# Reading an antibody interface on a bacterial HNH endonuclease

The surface this antibody Fv covers on a bacterial HNH endonuclease combines a helix, bearing an arginine and several hydrophobic side chains, with neighbouring loops. All structures and outcomes here come from a structural model, so they are plausible predictions that no experiment has checked.

Target sequence: MRTKNAKAISAAEGRYLAMVKRMPCAVCSKPATEAEPSEAHHIEQGLHFTAIPLCDDCHRGSFNGIHGQRRIWSVLKKTELSCLNETIRALQS

Starting design: VH: QVQLVQSGAEVKKPGASVKVSCKASGYTDDRDFIHWVRQAPGQGLEWMGWIYPIRGITNYAQKVQGRVTMTADTSTSTAYMDLRSLRSDDTAVYYCARMDIKLIMDVWGQGTTVTVSS VL: DIVMTQTPLSLSVTPGQPASISCKSSQSLVDSDGNNSLYWYLQKPGQPPQLLIYEASNRASGVPDRFSGSGSGTDFTLKISRVEAEDVGIYYCMQSLEPPYTFGQGTKVEIK

Predicted complex (target, then binder):
């Protein structure tokens, strides 16, 4: 059975997600490029303004990723909330 | 394949400053950390801190906090350690070491001897 | 600060015989992911330190299999199954669980 669950994304939410994907990784600062954009990681699923930009390694890597061992997060003292604060601050400039 | 080449030996008087450079050559990654570790004559290894060059973030050992500044120039793949208000017990060999994306400190520079004497 | 204590501080070994070095930390080195933040380095005479073992038990690239690390929590051991002339130098354990990162005092290994 398919989950019911994608709610329609508002125009404002869509613009935010598009901007997030062009931003450097919030943890390691890997640049986003057209060929390798940042991934939009939602701190809270379904809340699109909680998305932060992560490279594949800091998002899904077994060693460094938030879904893995989170090592680089710990070394750089990053949390999902600190990354969100930085993301919002960068967008206010 | 990655090599770290450090600047040459320095002789300084107490109260002076020293700035040691550490240039990476070969394959470099903007996401490598650079650690600084020193070794006084006949003594063990003492960690001084690290810099994460792509973000300019630093973490210093308490013992040298306030006297050390670590910087980096990513365009030249060069890290710097500036130690101020030198004392005779700062006499040591200063090493830089890179820590890769797996957070393993695996490549060390050749060391820079700093001698502080009146 | 996490204190790292090595024993012995000096070790004189007949060529071809095993050597064992102990490293004890003043608190557990297990991180939030269950890994031991413990590393072993060899400093050969006149050279910078070189990595031997990372995360207590993993050999670094190019390190001979006569080197092995074991232990967890606060008690760690480096073993050399058969000491060779090229193994002489000072061995250090290091913790990277929390700053300041700290080293043991060193164990000098020499051939007798």
């Amino acid at each position: 059975m398919r989950t019911k669950n994608a709610k329609a994304i508002s125009a404002a939410e869509g613009r935010y997600l598009a901007m997030v994907k062009r931003m450097p990784c919030a943890v390691c600062s890997k640049p986003a490029t057209e060929a390798e954009p940042s991934e939009a990681h939602h701190i809270e699923q379904g809340l699109h303004f909680t998305a932060i930009p992560l490279c594949d390694d800091c998002h899904r890597g077994s060693f460094n990723g938030i879904h893995g061992q989170r090592r680089i997060w710990s070394v750089l003292k990053k949390t999902e909330l600190s990354c969100l604060n930085e993301t919002i601050r960068a967008l206010q400039s | 394949q990655v090599q770290l080449v450090q600047s040459g030996a320095e002789v300084k008087k107490p109260g002076a400053s020293v700035k040691v450079s550490c240039k990476a050559s070969g394959y470099t990654d903007d996401r490598d950390f650079i650690h600084w570790v020193r070794q006084a004559p006949g003594q063990g290894l003492e960690w001084m801190g690290w810099i994460y060059p792509i973000r300019g973030i630093t973490n210093y050992a308490q013992k040298v906090q306030g006297r050390v500044t670590m910087t980096a120039d990513t365009s030249t793949s060069t890290a710097y350690m500036d130690l101020r208000s030198l004392r005779s017990d700062d006499t040591a060999v200063y090493y830089c070491a890179r820590m890769d994306i797996k957070l393993i400190m695996d490549v060390w520079g050749q060391g820079t001897t700093v001698t502080v004497s009146s | 600060d996490i204190v790292m204590t090595q024993t012995p501080l000096s070790l004189s070994v007949t060529p071809g015989q095993p050597a064992s070095i102990s490293c004890k930390s003043s608190q557990s080195l297990v991180d939030s992911d269950g890994n031991n933040s413990l590393y072993w380095y060899l400093q050969k005479p006149g050279q910078p330190p070189q990595l031997l073992i990372y995360e207590a038990s993993n050999r670094a690239s190019g390190v001979p299999d006569r080197f092995s690390g074991s232990g967890s929590g606060t008690d760690f051991t480096l073993k050399i199954s058969r000491v060779e002339a090229e193994d002489v130098g000072i061995y250090y354990c290091m913790q990277s669980l929390e700053p300041p990162y700290t080293f043991g005092q060193g164990t000098k290994v020499e051939i007798k």

Binder residues are marked HC (heavy chain) or LC (light chain), and unmarked residues belong to the target. Numbering runs sequentially along each chain. Each variant is compared with its parent, the best design so far.

## 1. HC Met99 and LC Glu55

What happens on changing HC methionine 99 to arginine and LC glutamate 55 to proline?

The pair is predicted to weaken binding, so the parent stays. HC Met99 has no steady target contact, while LC Glu55 forms a salt bridge with Arg71 that proline cannot make. The variant has no reliable pose, and neither mutation can be blamed alone.

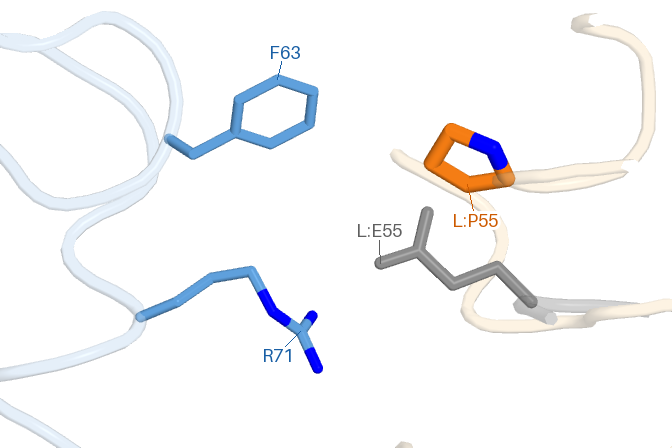
LC glutamate 55 to proline near Phe63 and Arg71, with the old side chain gray, the new one orange and target residues blue. Dashes in these pictures mark polar contacts in a single prediction; the description keeps to bonds found in a majority of the models.

## 2. HC Tyr52

How does HC tyrosine 52 to glycine fare?

It scores below the parent. HC Tyr52 hydrogen-bonds to the Cys28 backbone and rests against Cys28 and Leu76. The variant cannot be placed with confidence, plausibly because glycine has no side chain for either job.

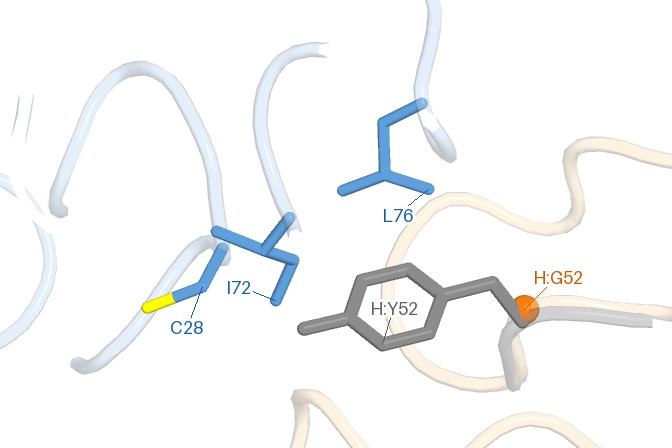
HC tyrosine 52 to glycine, overlaid on the parent's pose, with Cys28, Ile72 and Leu76.

## 3. HC Ile54 and HC Ile57

What follows from HC isoleucine 54 to alanine together with HC isoleucine 57 to lysine?

Predicted affinity is higher, and both mutations carry forward. HC Ile54 lies against Ser29, whereas alanine only grazes Cys28 and Ser29. HC Ile57 has no lasting contact, but lysine reaches Leu76, perhaps using its long hydrocarbon stem.

Nearby, HC Leu103 takes over packing against Phe63 from HC Lys102, and HC Arg55 loses its Ser29 packing and its hydrogen bond to the Val27 backbone. The two mutations' contributions cannot be separated.

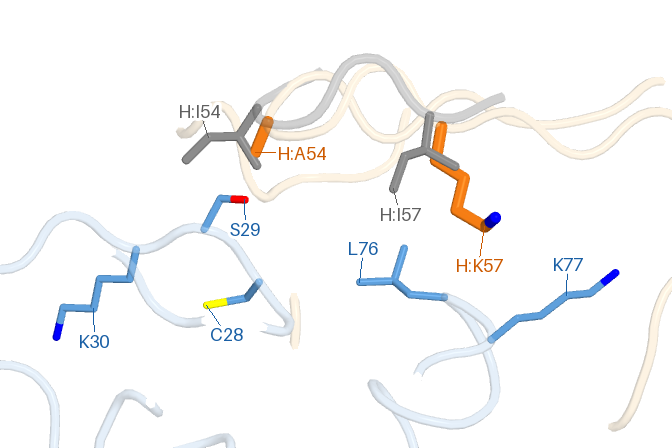
HC isoleucine 54 to alanine and HC isoleucine 57 to lysine, with Cys28, Ser29 and Leu76.

## 4. HC Leu103

What does HC leucine 103 to valine do?

It is predicted to weaken binding greatly. In CDR-H3, HC Leu103 nestles against Phe63, Arg71 and Val75. No dependable pose emerges with valine, which is also hydrophobic but may have the wrong shape to span these residues.

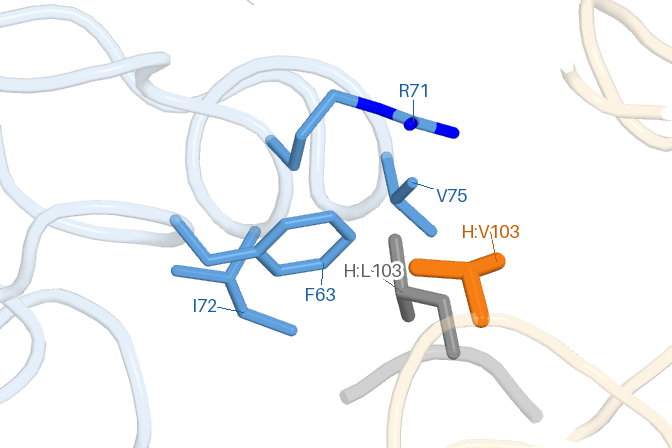
HC leucine 103 to valine, overlaid on the parent's pose, with Phe63, Arg71 and Val75.

## 5. HC Tyr52

Where does HC tyrosine 52 to valine rank?

It scores far below the parent, and its placement is uncertain. Valine lacks the hydroxyl that bonds to the Cys28 backbone and is probably too short to replace the ring against Cys28 and Leu76.

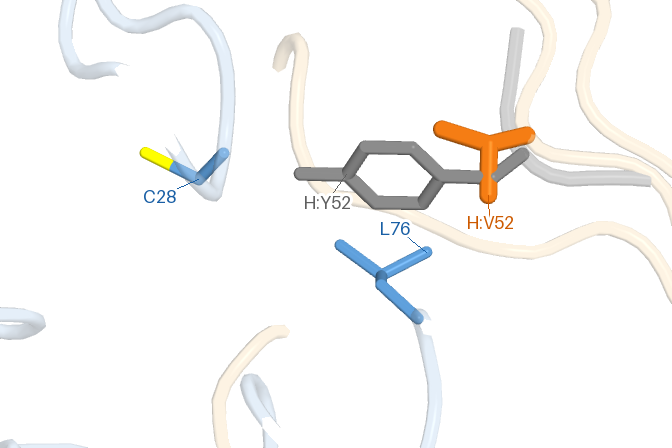
HC tyrosine 52 to valine, overlaid on the parent's pose, with Cys28 and Leu76.

## 6. HC Arg31

What is the effect of HC arginine 31 to tyrosine?

Predicted affinity is much lower. In the parent, this CDR-H1 arginine lies along Cys28 and Lys30. A rigid ring may follow that loop less easily than a flexible chain, though there is no trustworthy pose to confirm it.

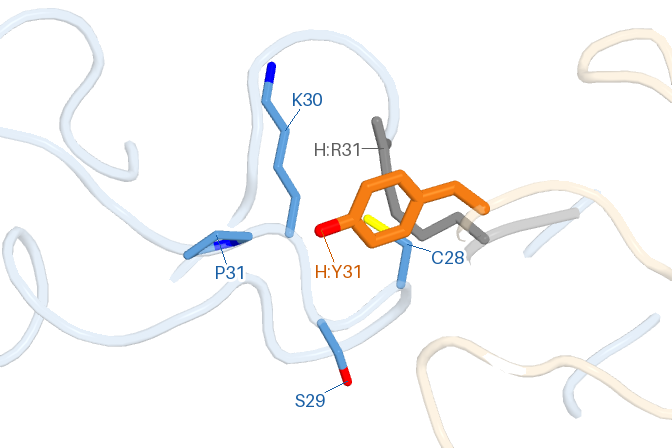
HC arginine 31 to tyrosine, with Cys28, Ser29, Lys30 and Pro31.

## 7. HC Ala54

How does HC alanine 54 to serine compare?

The variant is predicted to bind far worse and finds no clear pose. HC Ala54 only brushes Cys28 and Ser29, and such light contacts do not explain so large an effect from one added hydroxyl.

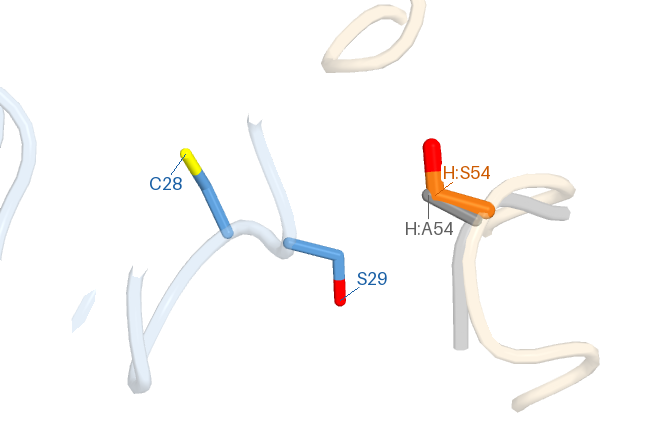
HC alanine 54 to serine, beside Cys28 and Ser29.

## 8. HC Lys102

What comes of HC lysine 102 to phenylalanine?

Predicted affinity is essentially unchanged, and the parent is kept. Lysine skims Phe63, while phenylalanine settles against it. Added contact, even between aromatic residues, need not improve a design.

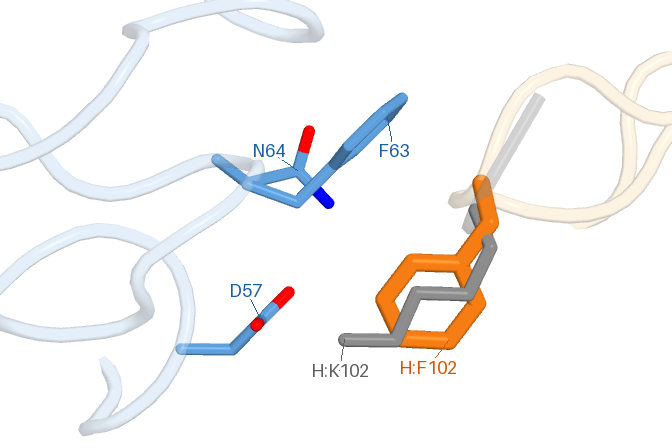
HC lysine 102 to phenylalanine, with Asp57, Phe63 and Asn64.

## 9. HC Arg55

What happens with HC arginine 55 to aspartate?

The mutation is predicted to strengthen binding and joins the parent. Arginine hydrogen-bonds to Ser29 and the Ala26 backbone and forms a salt bridge with Glu86, but it also sits near the positive Lys78. Aspartate makes only glancing contact with Val27, Ser29 and Lys78. Relief of charge repulsion may outweigh the lost bonds.

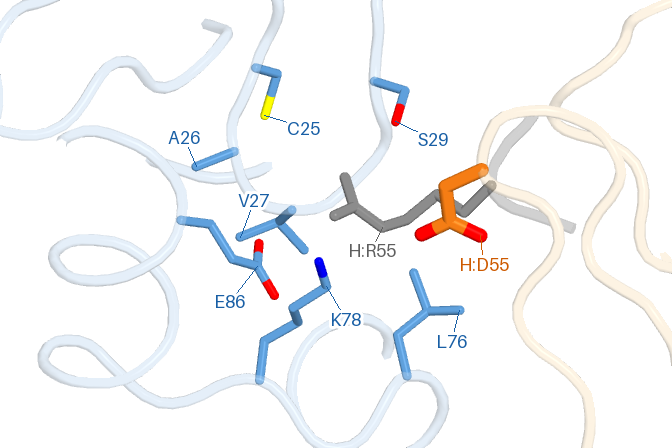
HC arginine 55 to aspartate, with Ala26, Ser29, Lys78 and Glu86.

## 10. HC Leu103

How does the design respond to HC leucine 103 to aspartate?

This is predicted to diminish binding sharply, leaving the pose unresolved. Although Arg71 offers an opposite charge, aspartate probably cannot replace leucine's nonpolar packing against Phe63, Arg71 and Val75, and burying a carboxylate is costly.

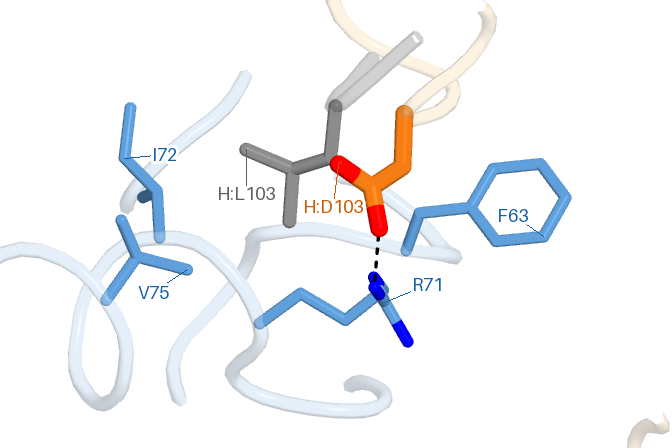
HC leucine 103 to aspartate, with Phe63, Arg71 and Val75.

## 11. HC Trp50 and HC Ala54

What results from HC tryptophan 50 to leucine plus HC alanine 54 to leucine?

The variant scores below the parent. HC Trp50 covers Val75 and Leu76, whereas the smaller leucine keeps no steady contact. HC Leu54 gains packing against Ser29. Losing the helix contacts may be the greater effect, but neither mutation is tested alone.

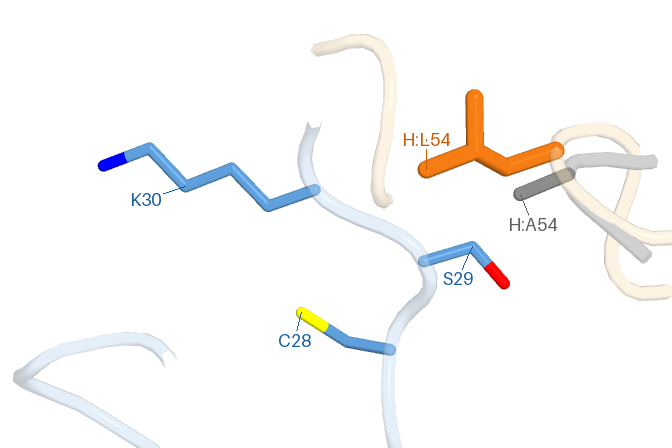
HC alanine 54 to leucine, with Cys28, Ser29 and Lys30.

## 12. HC Phe33

How does HC phenylalanine 33 to threonine fare?

It is predicted to bind much worse. The phenylalanine ring spans Ile72, Val75 and Leu76 on the helix. Small, polar threonine likely cannot cover this hydrophobic patch, and the model settles on no convincing arrangement.

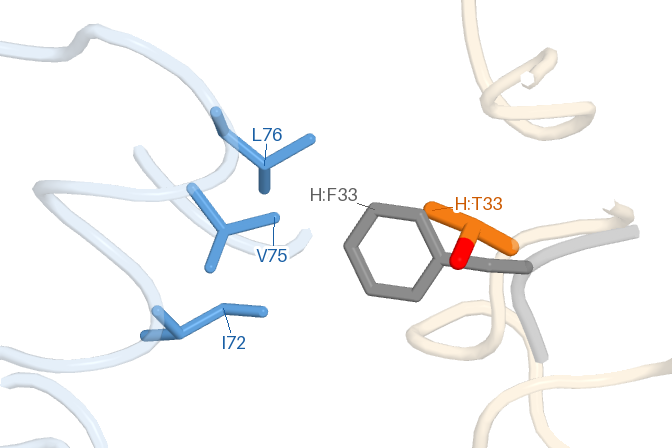
HC phenylalanine 33 to threonine, overlaid on the parent's pose, with Ile72, Val75 and Leu76.

## 13. HC Leu103

Where does HC leucine 103 to isoleucine rank?

It scores far below the parent, without a reliable pose. Isoleucine matches leucine in size but, like valine, branches closer to the backbone. The fit against Phe63, Arg71 and Val75 therefore seems to require leucine's shape as well as its hydrophobicity.

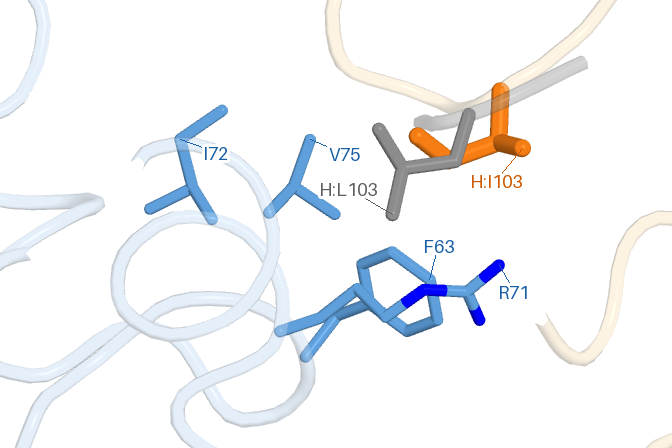
HC leucine 103 to isoleucine, with Phe63, Arg71 and Val75.

## 14. HC Tyr52

What does HC tyrosine 52 to asparagine do?

Predicted affinity is far lower, and the binding geometry is uncertain. Asparagine can form hydrogen bonds, but probably lacks tyrosine's reach to the Cys28 backbone and its broad surface against Cys28 and Leu76.

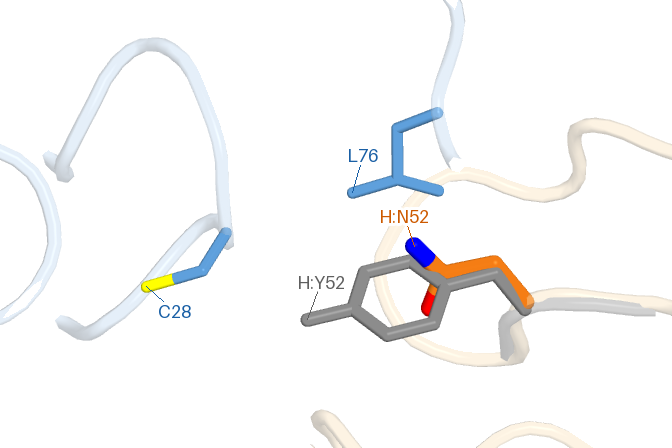
HC tyrosine 52 to asparagine, overlaid on the parent's pose, with Cys28 and Leu76.

## 15. HC Ile101

What follows from HC isoleucine 101 to methionine?

It is predicted to boost binding and is carried forward. Both residues contact Ile72 and hydrogen-bond to Asn64 through their own backbone. Methionine also reaches Cys28, suggesting that a longer, unbranched chain better bridges helix and loop. HC Trp50 meanwhile loses its contact with Val75.

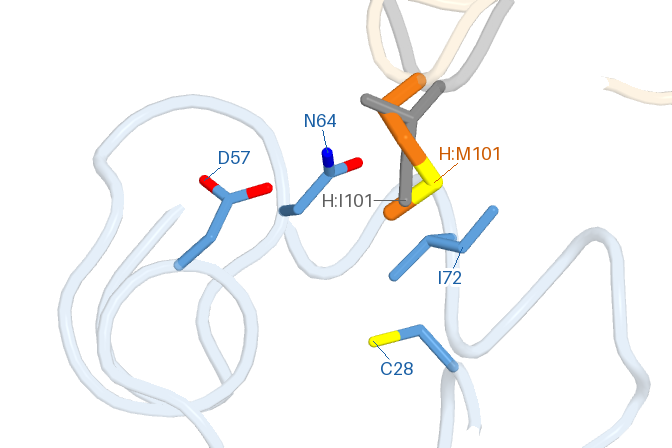
HC isoleucine 101 to methionine, with Cys28, Asn64 and Ile72.

## 16. LC Ser37

How does LC serine 37 to proline compare?

The variant is predicted to bind better and becomes the parent. Serine just grazes Arg71, and proline has no steady target contact, although HC Trp50 regains Val75. Direct contacts do not explain the gain, which might come from proline stiffening CDR-L1.

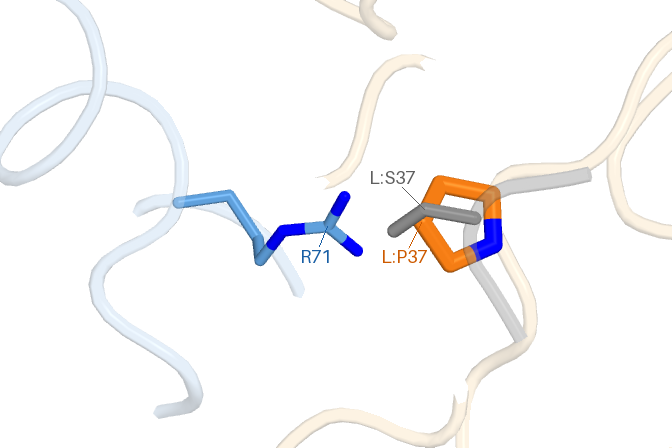
LC serine 37 to proline, with Arg71.

## 17. LC Glu55

What is the effect of LC glutamate 55 to tryptophan?

It is predicted to weaken binding. In this parent, glutamate only brushes Arg71, while tryptophan leans on Phe63. The new contact may not repay the added bulk or the loss of a negative charge near Arg71.

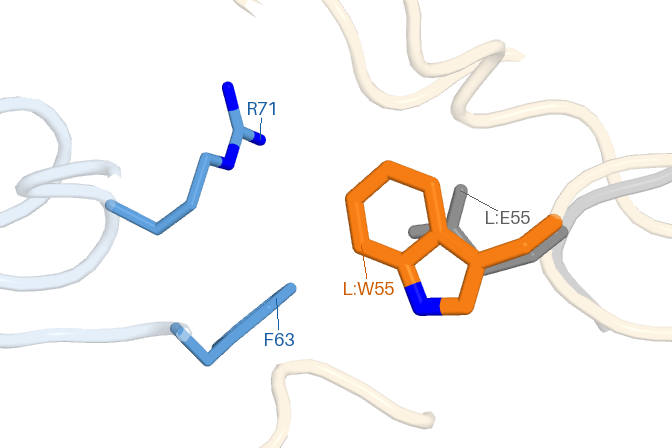
LC glutamate 55 to tryptophan, with Phe63 and Arg71.

## 18. HC Phe33 and HC Tyr52

What comes of HC phenylalanine 33 to valine with HC tyrosine 52 to methionine?

The pair scores far below the parent. Where phenylalanine covers Ile72, Val75 and Leu76, valine scarcely reaches Leu76. Methionine keeps tyrosine's packing against Cys28 and Leu76 but loses the backbone hydrogen bond.

Elsewhere, HC Arg31 gains contact with Ser29, HC Met99 with Val75 and HC Leu103 with Ile72, while HC Trp50 loses Val75 and HC Lys57 loses Leu76. This rearrangement apparently cannot replace the two rings, whose separate shares remain unknown.

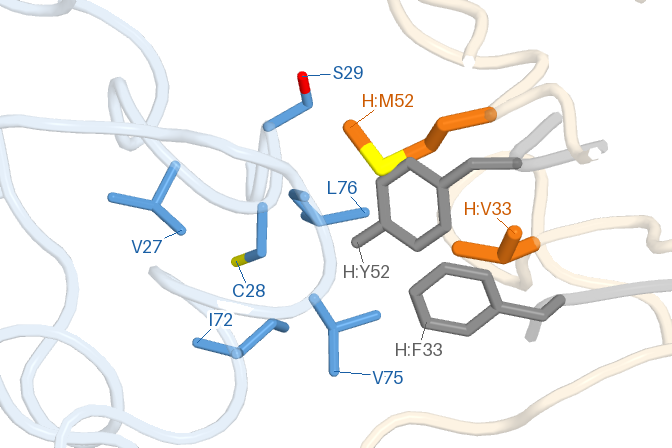
HC phenylalanine 33 to valine and HC tyrosine 52 to methionine, with Cys28, Ile72, Val75 and Leu76.

## The resulting design

Variant 16 is the best overall, with a confidently modelled interface and far higher predicted affinity than the start. It carries HC Ala54, HC Asp55, HC Lys57, HC Met101 and LC Pro37.

Final sequence: VH: QVQLVQSGAEVKKPGASVKVSCKASGYTDDRDFIHWVRQAPGQGLEWMGWIYPADGKTNYAQKVQGRVTMTADTSTSTAYMDLRSLRSDDTAVYYCARMDMKLIMDVWGQGTTVTVSS VL: DIVMTQTPLSLSVTPGQPASISCKSSQSLVDSDGNNPLYWYLQKPGQPPQLLIYEASNRASGVPDRFSGSGSGTDFTLKISRVEAEDVGIYYCMQSLEPPYTFGQGTKVEIK

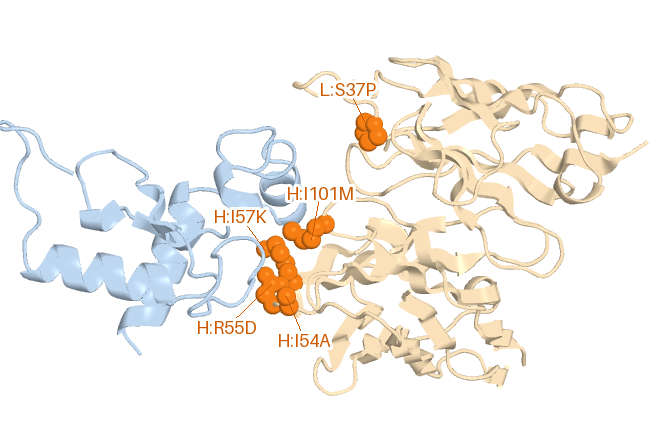
The final complex, with the target pale blue, the binder pale orange and side chains that differ from the start as orange spheres.

## What this target wants from a binder

The predictions favor aromatic cover for the helix, with HC Phe33 over Ile72, Val75 and Leu76, and HC Trp50 over Val75 and Leu76. They also favor tyrosine at HC 52 for packing and a hydrogen bond to the Cys28 backbone, leucine at HC 103 against Phe63, Arg71 and Val75, and flexible methionine at HC 101 between Cys28 and Ile72.

Around this core, they prefer arginine at HC 31, aspartate over arginine at HC 55 near Lys78, the pairing of HC Ala54 with HC Lys57, and proline at LC 37. The light chain supplies a polar rim, where LC Asp31 forms a salt bridge with Arg71, and LC Asp33 and LC Asn35 meet Gln69.

The predictions argue against replacing the core rings with smaller side chains, altering the branching or charge at HC 103, or placing serine at HC 54, tyrosine at HC 31 or tryptophan at LC 55. Extra aromatic contact with Phe63 brings no predicted benefit at either position tried.